# Nanobody design review: a SAM domain-containing protein

The target was a SAM domain-containing protein from Eumalacostraca.

Target sequence: MTMTLGVEAAQAPKTKGKLTRPKPCYLWSTADVQKWFKRHCSEYFQLYSHLLIHHDITGKALVRMTEGTLIRLGITHPEHLEAIWREILKLRLKADIQEMKEIEMSSRI

Starting nanobody, numbered sequentially rather than by an antibody scheme: QLQLVESGGGLVQAGGSMRLSCAASRNIVFYDMGWHRQAPGKQRELVAKIYGSSTNYADSVKGRFTISRDNTKNTVYLQMNSLKVEDTAVYYCAALHILSDKERWGQGTQVTVSS

The predicted pose of the binder on its target:
């Protein structure tokens, strides 16, 4: 879910009506991960969503998954593994791009 | 949601043995587990950790303490042998999620070694 940032008045220092951006995935709770999984891996949600909850897979954990940790999690069917892994890779790329943009804008270190 | 409950502490004579247990409320497969201790007036220090197939021990306890885990019982143990008065401390079980780095701590159990 996204909301646009509204900038209103205020001096150089204050952001009013700022653009609401999606929460970065590394800050996602397990509930946020469930929503992502349902949306992007819907075919596998019923089969595997409980594993993500049971092992406390937050957004930070999700972006650090490997094929090996997915197998360790219990996702061993080759076609399922490939499909879910592909969605995780897309998520990681998006997160990396967003982080780079934020570093450029902040200009700190 | 991971909760850790230590047990097995108490009073023991120097030279004696004691076994601490840490019961986890959930599966600990994705966690590195450890024991820390804090003696009065001192900083909390790592005693032992178990991660994957590896273990690591503070120099002061090597050869005397053994950490182990039973993933089927979601329990971690610290076997303490040849106890010394300087081992007197509150012992804490700790868990570190290997992917998120989220930490969980137990409430601690007192170990008192009398001479």
């Amino acid at each position: 879910m996204t909301m646009t940032l509204g900038v209103e008045a205020a001096q150089a220092p204050k952001t009013k009506g700022k653009l609401t951006r999606p929460k970065p995935c590394y800050l996602w709770s397990t509930a946020d991960v469930q929503k992502w999984f349902k949306r992007h891996c819907s075919e596998y949600f019923q089969l595997y969503s409980h594993l993500l909850i049971h092992h406390d897979i937050t957004g930070k954990a999700l972006v650090r998954m490997t094929e090996g940790t997915l197998i360790r999690l219990g996702i061993t069917h080759p076609e399922h593994l490939e499909a879910i892994w592909r969605e995780i890779l897309k998520l990681r790329l998006k997160a990396d791009i967003q982080e780079m943009k934020e570093i450029e804008m902040s200009s700190r270190i | 949601q991971l909760q850790l409950v230590e047990s097995g502490g108490g009073l023991v004579q120097a030279g004696g043995s004691m076994r601490l247990s840490c019961a986890a409320s959930r599966n600990i497969v994705f966690y590195d587990m450890g024991w820390h201790r804090q003696a009065p007036g001192k900083q909390r220090e790592l005693v032992a950790k178990i991660y994957g197939s590896s273990t690591n021990y503070a120099d002061s306890v090597k050869g005397r303490f053994t950490i182990s885990r039973d993933n089927t019982k979601n329990t971690v143990y610290l076997q303490m042998n040849s106890l010394k008065v300087e081992d007197t401390a509150v012992y804490y079980c700790a868990a570190l999620h290997i992917l998120s780095d989220k930490e969980r701590w137990g409430q601690g159990t007192q170990v008192t070694v009398s001479s």

All structures and effects on binding described here were inferred by computation, not observed in experiments.

## 1. R26G

R26, in the binder's CDR1, only grazed target I53 and H54. Swapping it for glycine was strongly disfavored by the calculation, so the starting design remained the parent, the best design so far. The variant could not be placed reliably on the target, perhaps because glycine made the loop too flexible.

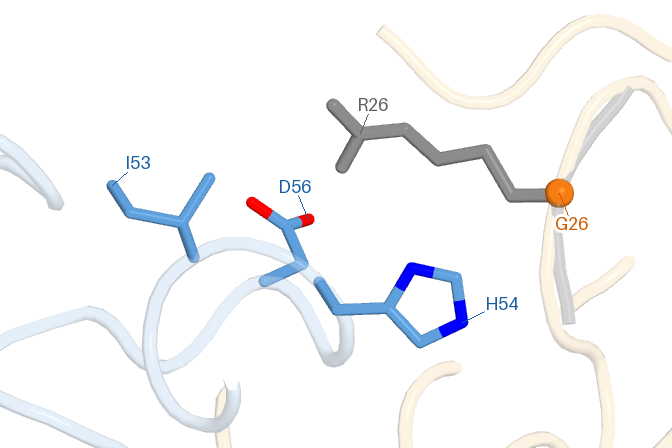
R26G laid onto the parent's pose, with the old side chain gray, the new residue orange and target I53, H54 and D56 blue. Dashes in these pictures mark polar contacts in a single prediction; a bond that most other predictions lack is treated as absent in the text.

## 2. N27Q

This swap lengthened a CDR1 amide side chain that rested against target H54 and H55. Predicted affinity was essentially unchanged, and the parent stayed. Q27 lay against the same histidines, suggesting that the extra methylene fitted but added nothing.

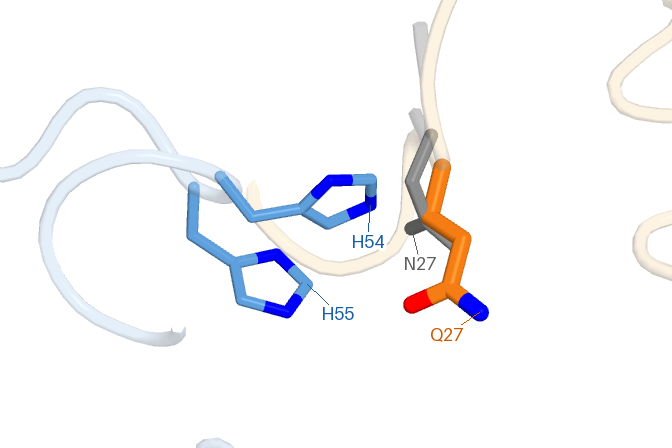
N27Q beside target H54 and H55.

## 3. L96V

Valine replaced CDR3 residue L96, which had no consistent contact with the target. The calculation showed no real preference, and leucine was retained. V96 also stayed clear of the target, while binder L99 gained a contact with target M65 without evident benefit.

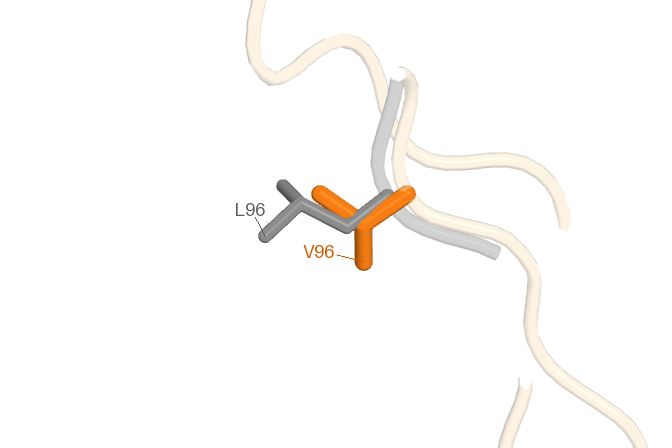
L96V, with no target residue near enough to draw.

## 4. H97G

H97 in CDR3 hydrogen-bonded to the backbone of target H55. Replacing it with glycine was predicted to destabilize the complex severely, and the swap was dropped. No dependable pose emerged, which suggested that the imidazole ring helped anchor the loop.

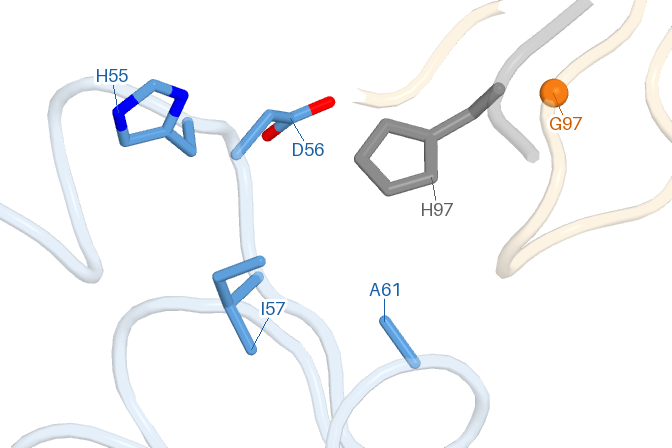
H97G with target H55, D56, I57 and A61.

## 5. H97F

Phenylalanine took the place of the same binder histidine, the partner of target H55's backbone. The variant was a far poorer predicted binder and was set aside. Its placement was uncertain, but phenylalanine's side chain cannot form histidine's hydrogen bonds, so an aromatic ring alone was probably insufficient.

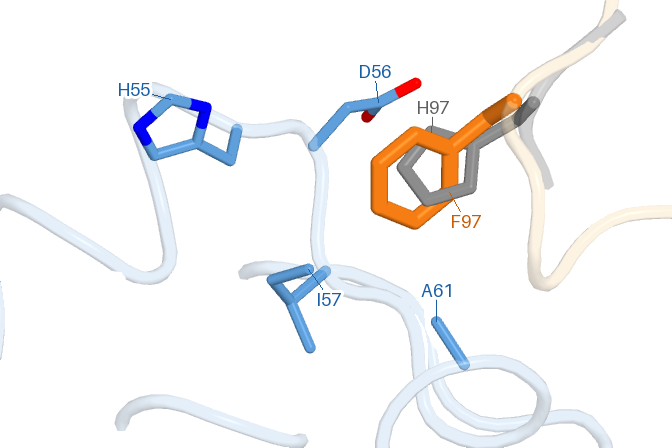
H97F laid onto the parent's pose, with target H55, D56, I57 and A61.

## 6. D101Y

CDR3 residue D101, which formed salt bridges with target K60 and R64, became tyrosine. Predicted affinity decreased sharply, so aspartate stayed. The model found no convincing complex, plausibly because a bulky neutral ring could not balance this positively charged patch.

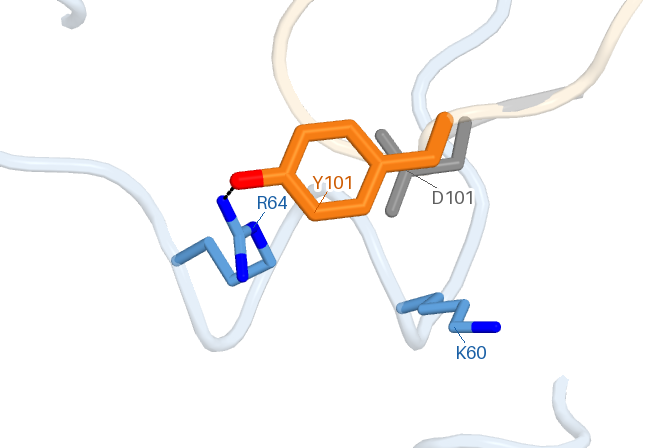
D101Y with target K60 and R64.

## 7. F30L

Leucine replaced F30, whose ring extended from CDR1 to lie against target H55, R72 and L73. The variant was predicted to bind much more weakly and was not kept. Its contacts could not be assigned with confidence. Although hydrophobic, leucine may have lacked the broad, flat surface these residues suited.

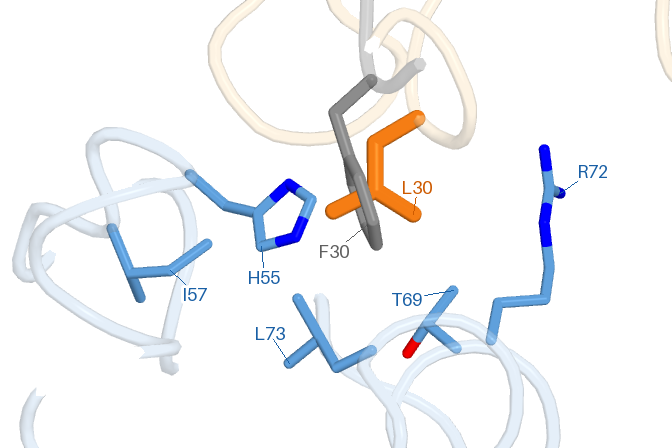
F30L among target H55, I57, T69, R72 and L73.

## 8. D101K

This swap reversed the charge of binder D101, which had paired with target K60 and R64. The calculation strongly disfavored it, leaving the parent in place. There was no reliable pose to inspect, but repulsion between positive side chains was a likely cause.

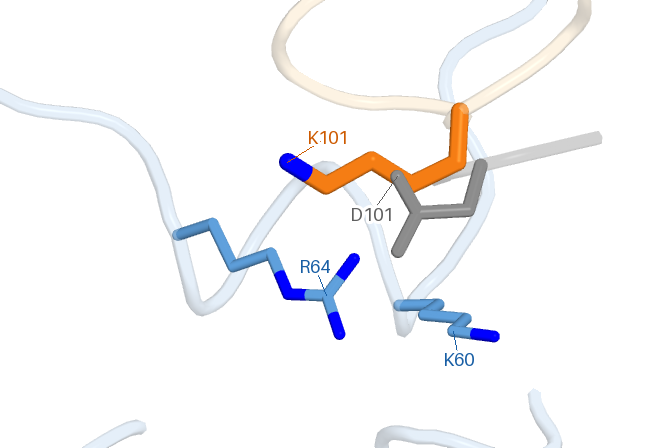
D101K with target K60 and R64.

## 9. V29W

V29 in CDR1 leaned on target R72 and hydrogen-bonded to it through its own backbone. With tryptophan there, predicted affinity decreased greatly, and valine was retained. The binding geometry became uncertain. The large indole may have kept the loop from approaching the arginine closely.

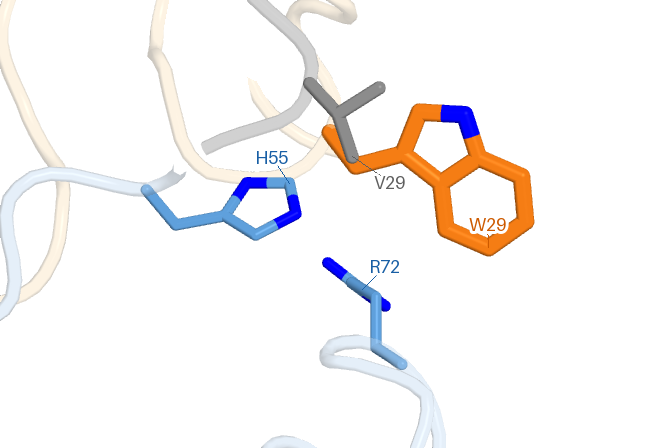
V29W near target H55 and R72.

## 10. H97N

Asparagine was tried in place of binder H97, which bonded to the main chain of target H55. This gave a much poorer predicted binder, and the parent stood. No trustworthy pose resulted. Asparagine can mimic some of histidine's hydrogen bonding, so the ring's reach or shape probably mattered too.

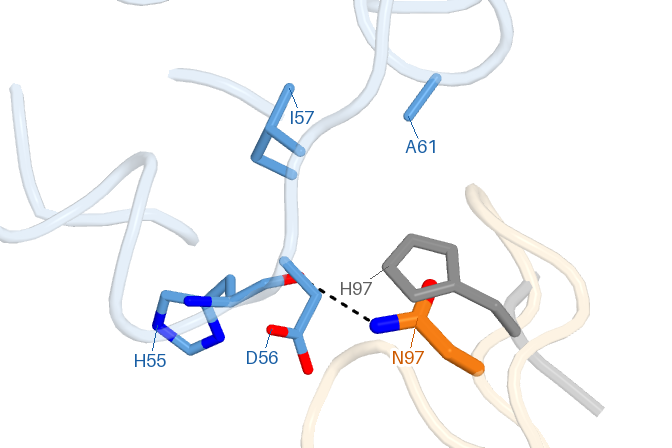
H97N with target H55, D56, I57 and A61.

## 11. S100K

S100 in CDR3 lightly brushed target T58, K60, A61 and R64. A swap to lysine was predicted to destabilize the complex greatly and was discarded. The model could not position this variant confidently. A long, positive side chain may have been both crowded and repelled beside target K60 and R64.

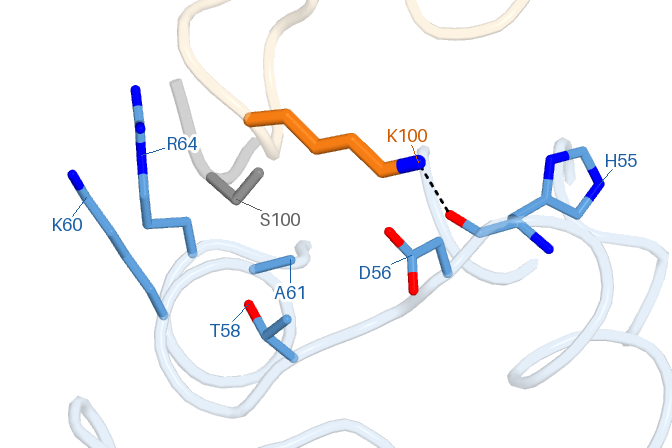
S100K with target H55, D56, T58, K60, A61 and R64.

## 12. H97R

Arginine replaced binder H97 at its hydrogen bond to the backbone of target H55. The variant was predicted to bind far more weakly, so histidine stayed. Again no pose was reliable. Arginine donates hydrogen bonds readily, but its length and charge probably fitted this site poorly.

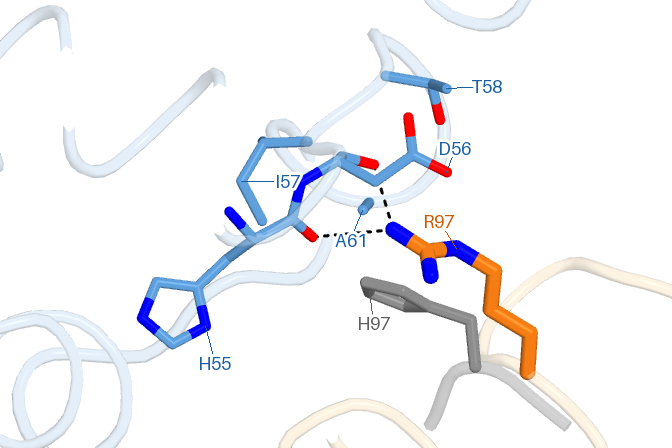
H97R with target H55, D56, I57, T58 and A61.

## 13. G52D

Aspartate replaced G52, a CDR2 residue with no persistent target contact. Predicted affinity increased, and this variant became the parent. D52 made no steady contact either, so direct interactions did not explain the gain. Added negative charge may have complemented the target's basic site from a distance.

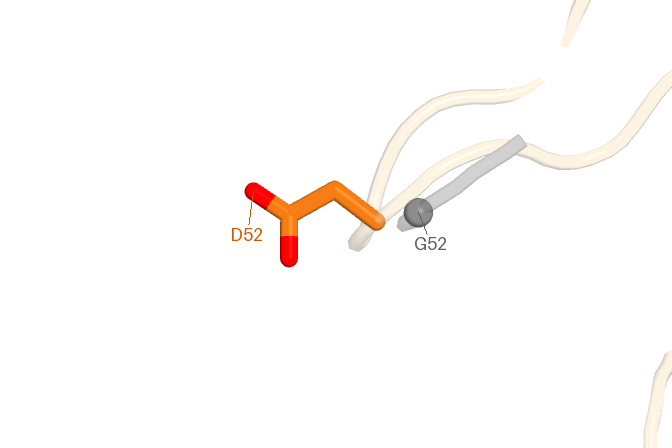
G52D, with no target residue near enough to draw.

## 14. F30L

The leucine swap was repeated on the G52D parent, where binder F30 touched target H55, T69, R72 and L73. It was disfavored by the calculation and not carried forward. L30 lost T69 but kept the other contacts, consistent with a smaller side chain covering less of the patch.

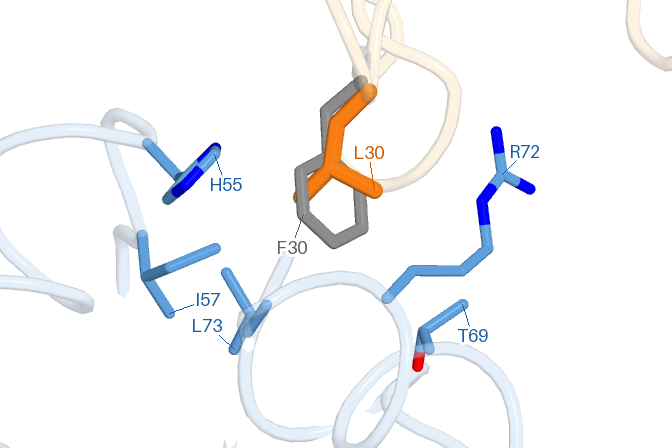
F30L among target H55, I57, T69, R72 and L73.

## 15. D101G

In this parent, binder D101 formed a salt bridge with target R64. Swapping it for glycine produced a poorer predicted binder, so aspartate was kept. G101 had no lasting target contact, and the backbone hydrogen bond from binder V29 to target R72 also disappeared. Losing the charge pair may have loosened the wider interface.

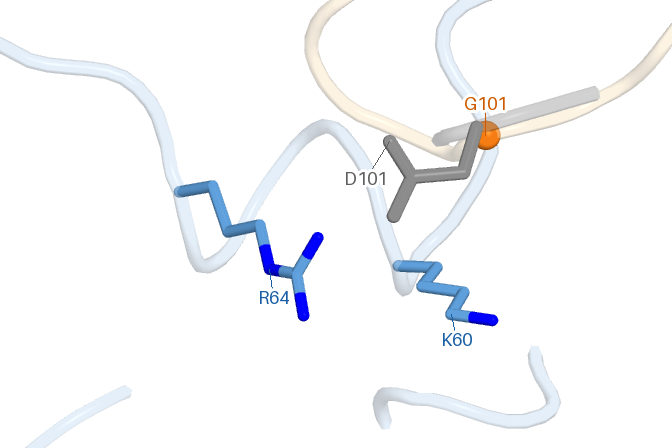
D101G with target K60 and R64.

## 16. D32E

D32 in CDR1, which did not consistently touch the target, was lengthened to glutamate. The swap was predicted to stabilize the complex and joined G52D in the parent. E32 likewise lacked a steady target partner, so the contacts offered no explanation. Its longer reach may have helped organize the binder's own loops.

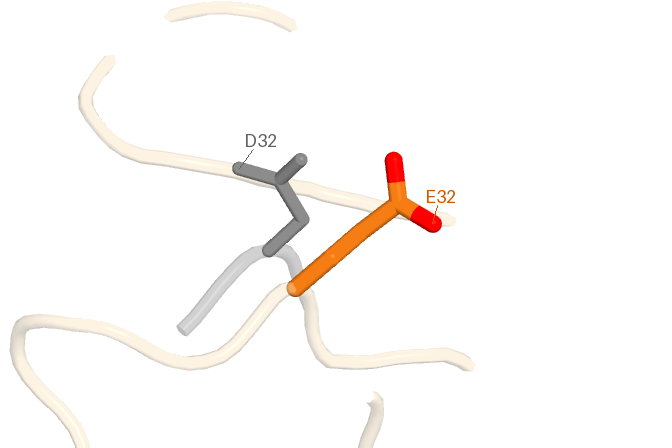
D32E, with no target residue near enough to draw.

## 17. R26P

Proline replaced binder R26, which in the current parent formed a salt bridge with target D56. The variant was predicted to bind more tightly and became the parent.

P26 rested against target H54, and binder N27 gained a hydrogen bond to that histidine's backbone. The arginine's salt bridge was gone, as was one the previous parent had made between binder D52 and target R72. Proline may have offset these losses by holding CDR1 in a suitable shape, a reading that also fitted the poor result with flexible glycine.

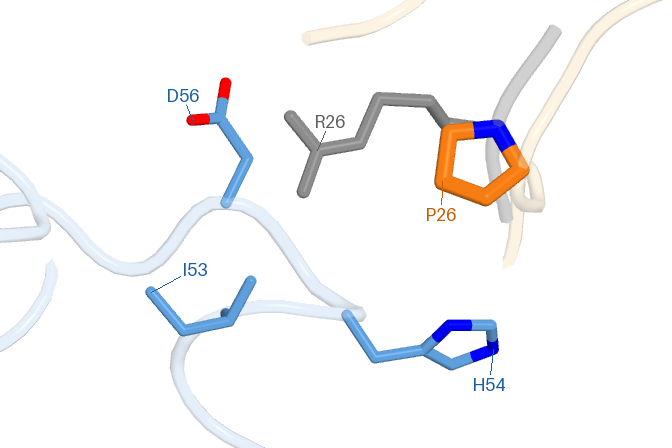
R26P beside target I53, H54 and D56.

## 18. F30W

Binder F30, seated against target H55, T69, R72 and L73, was enlarged to tryptophan. Predicted affinity decreased steeply, and the parent was retained.

W30 kept those contacts and added a hydrogen bond to target H55. However, binder V29 lost its packing against target H55, and binder L99 its packing against target R64. The larger ring probably fitted locally at the expense of how both loops sat.

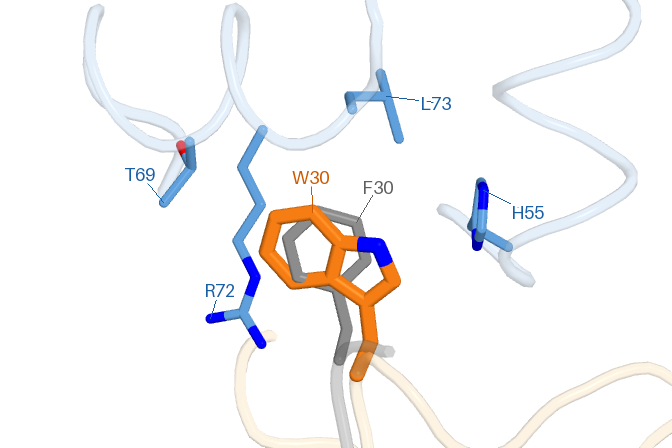
F30W among target H55, T69, R72 and L73.

## The resulting design

The best design was variant 17, carrying R26P, D32E and G52D. It was a far better predicted binder than the start, and its interface was modelled with confidence.

Final sequence: QLQLVESGGGLVQAGGSMRLSCAASPNIVFYEMGWHRQAPGKQRELVAKIYDSSTNYADSVKGRFTISRDNTKNTVYLQMNSLKVEDTAVYYCAALHILSDKERWGQGTQVTVSS

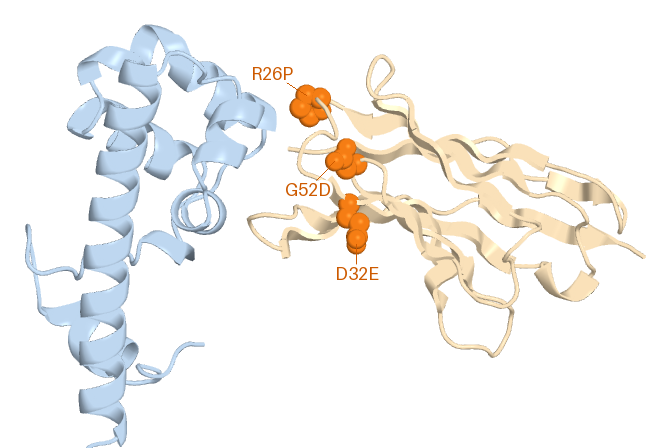
The final complex, with the target pale blue, the binder pale orange and side chains that differ from the start as orange spheres.

## What this target wants from a binder

In CDR3, the predictions favored histidine at 97, bonded to the backbone of target H55, and aspartate at 101, paired with target K60 and R64. Every replacement tried at either position was disfavored. Between them, L99 lay against target A61 and R64, and the small S100 against target A61.

In CDR1, they favored phenylalanine at 30 against target H55, T69, R72 and L73, with leucine apparently too small and tryptophan too large. Compact valine suited position 29, proline suited 26 beside target H54, and either amide served at 27. In the final model, binder Y31 and K102 also engaged target D56, and binder Y51 hydrogen-bonded to target R72, though these positions, like L99, were never varied.

The calculations also preferred glutamate at binder position 32 and aspartate at 52, for reasons the contacts left open. They argued against positive charge at 100 or 101, tryptophan at 29 or 30, and glycine at 26, 97 or 101.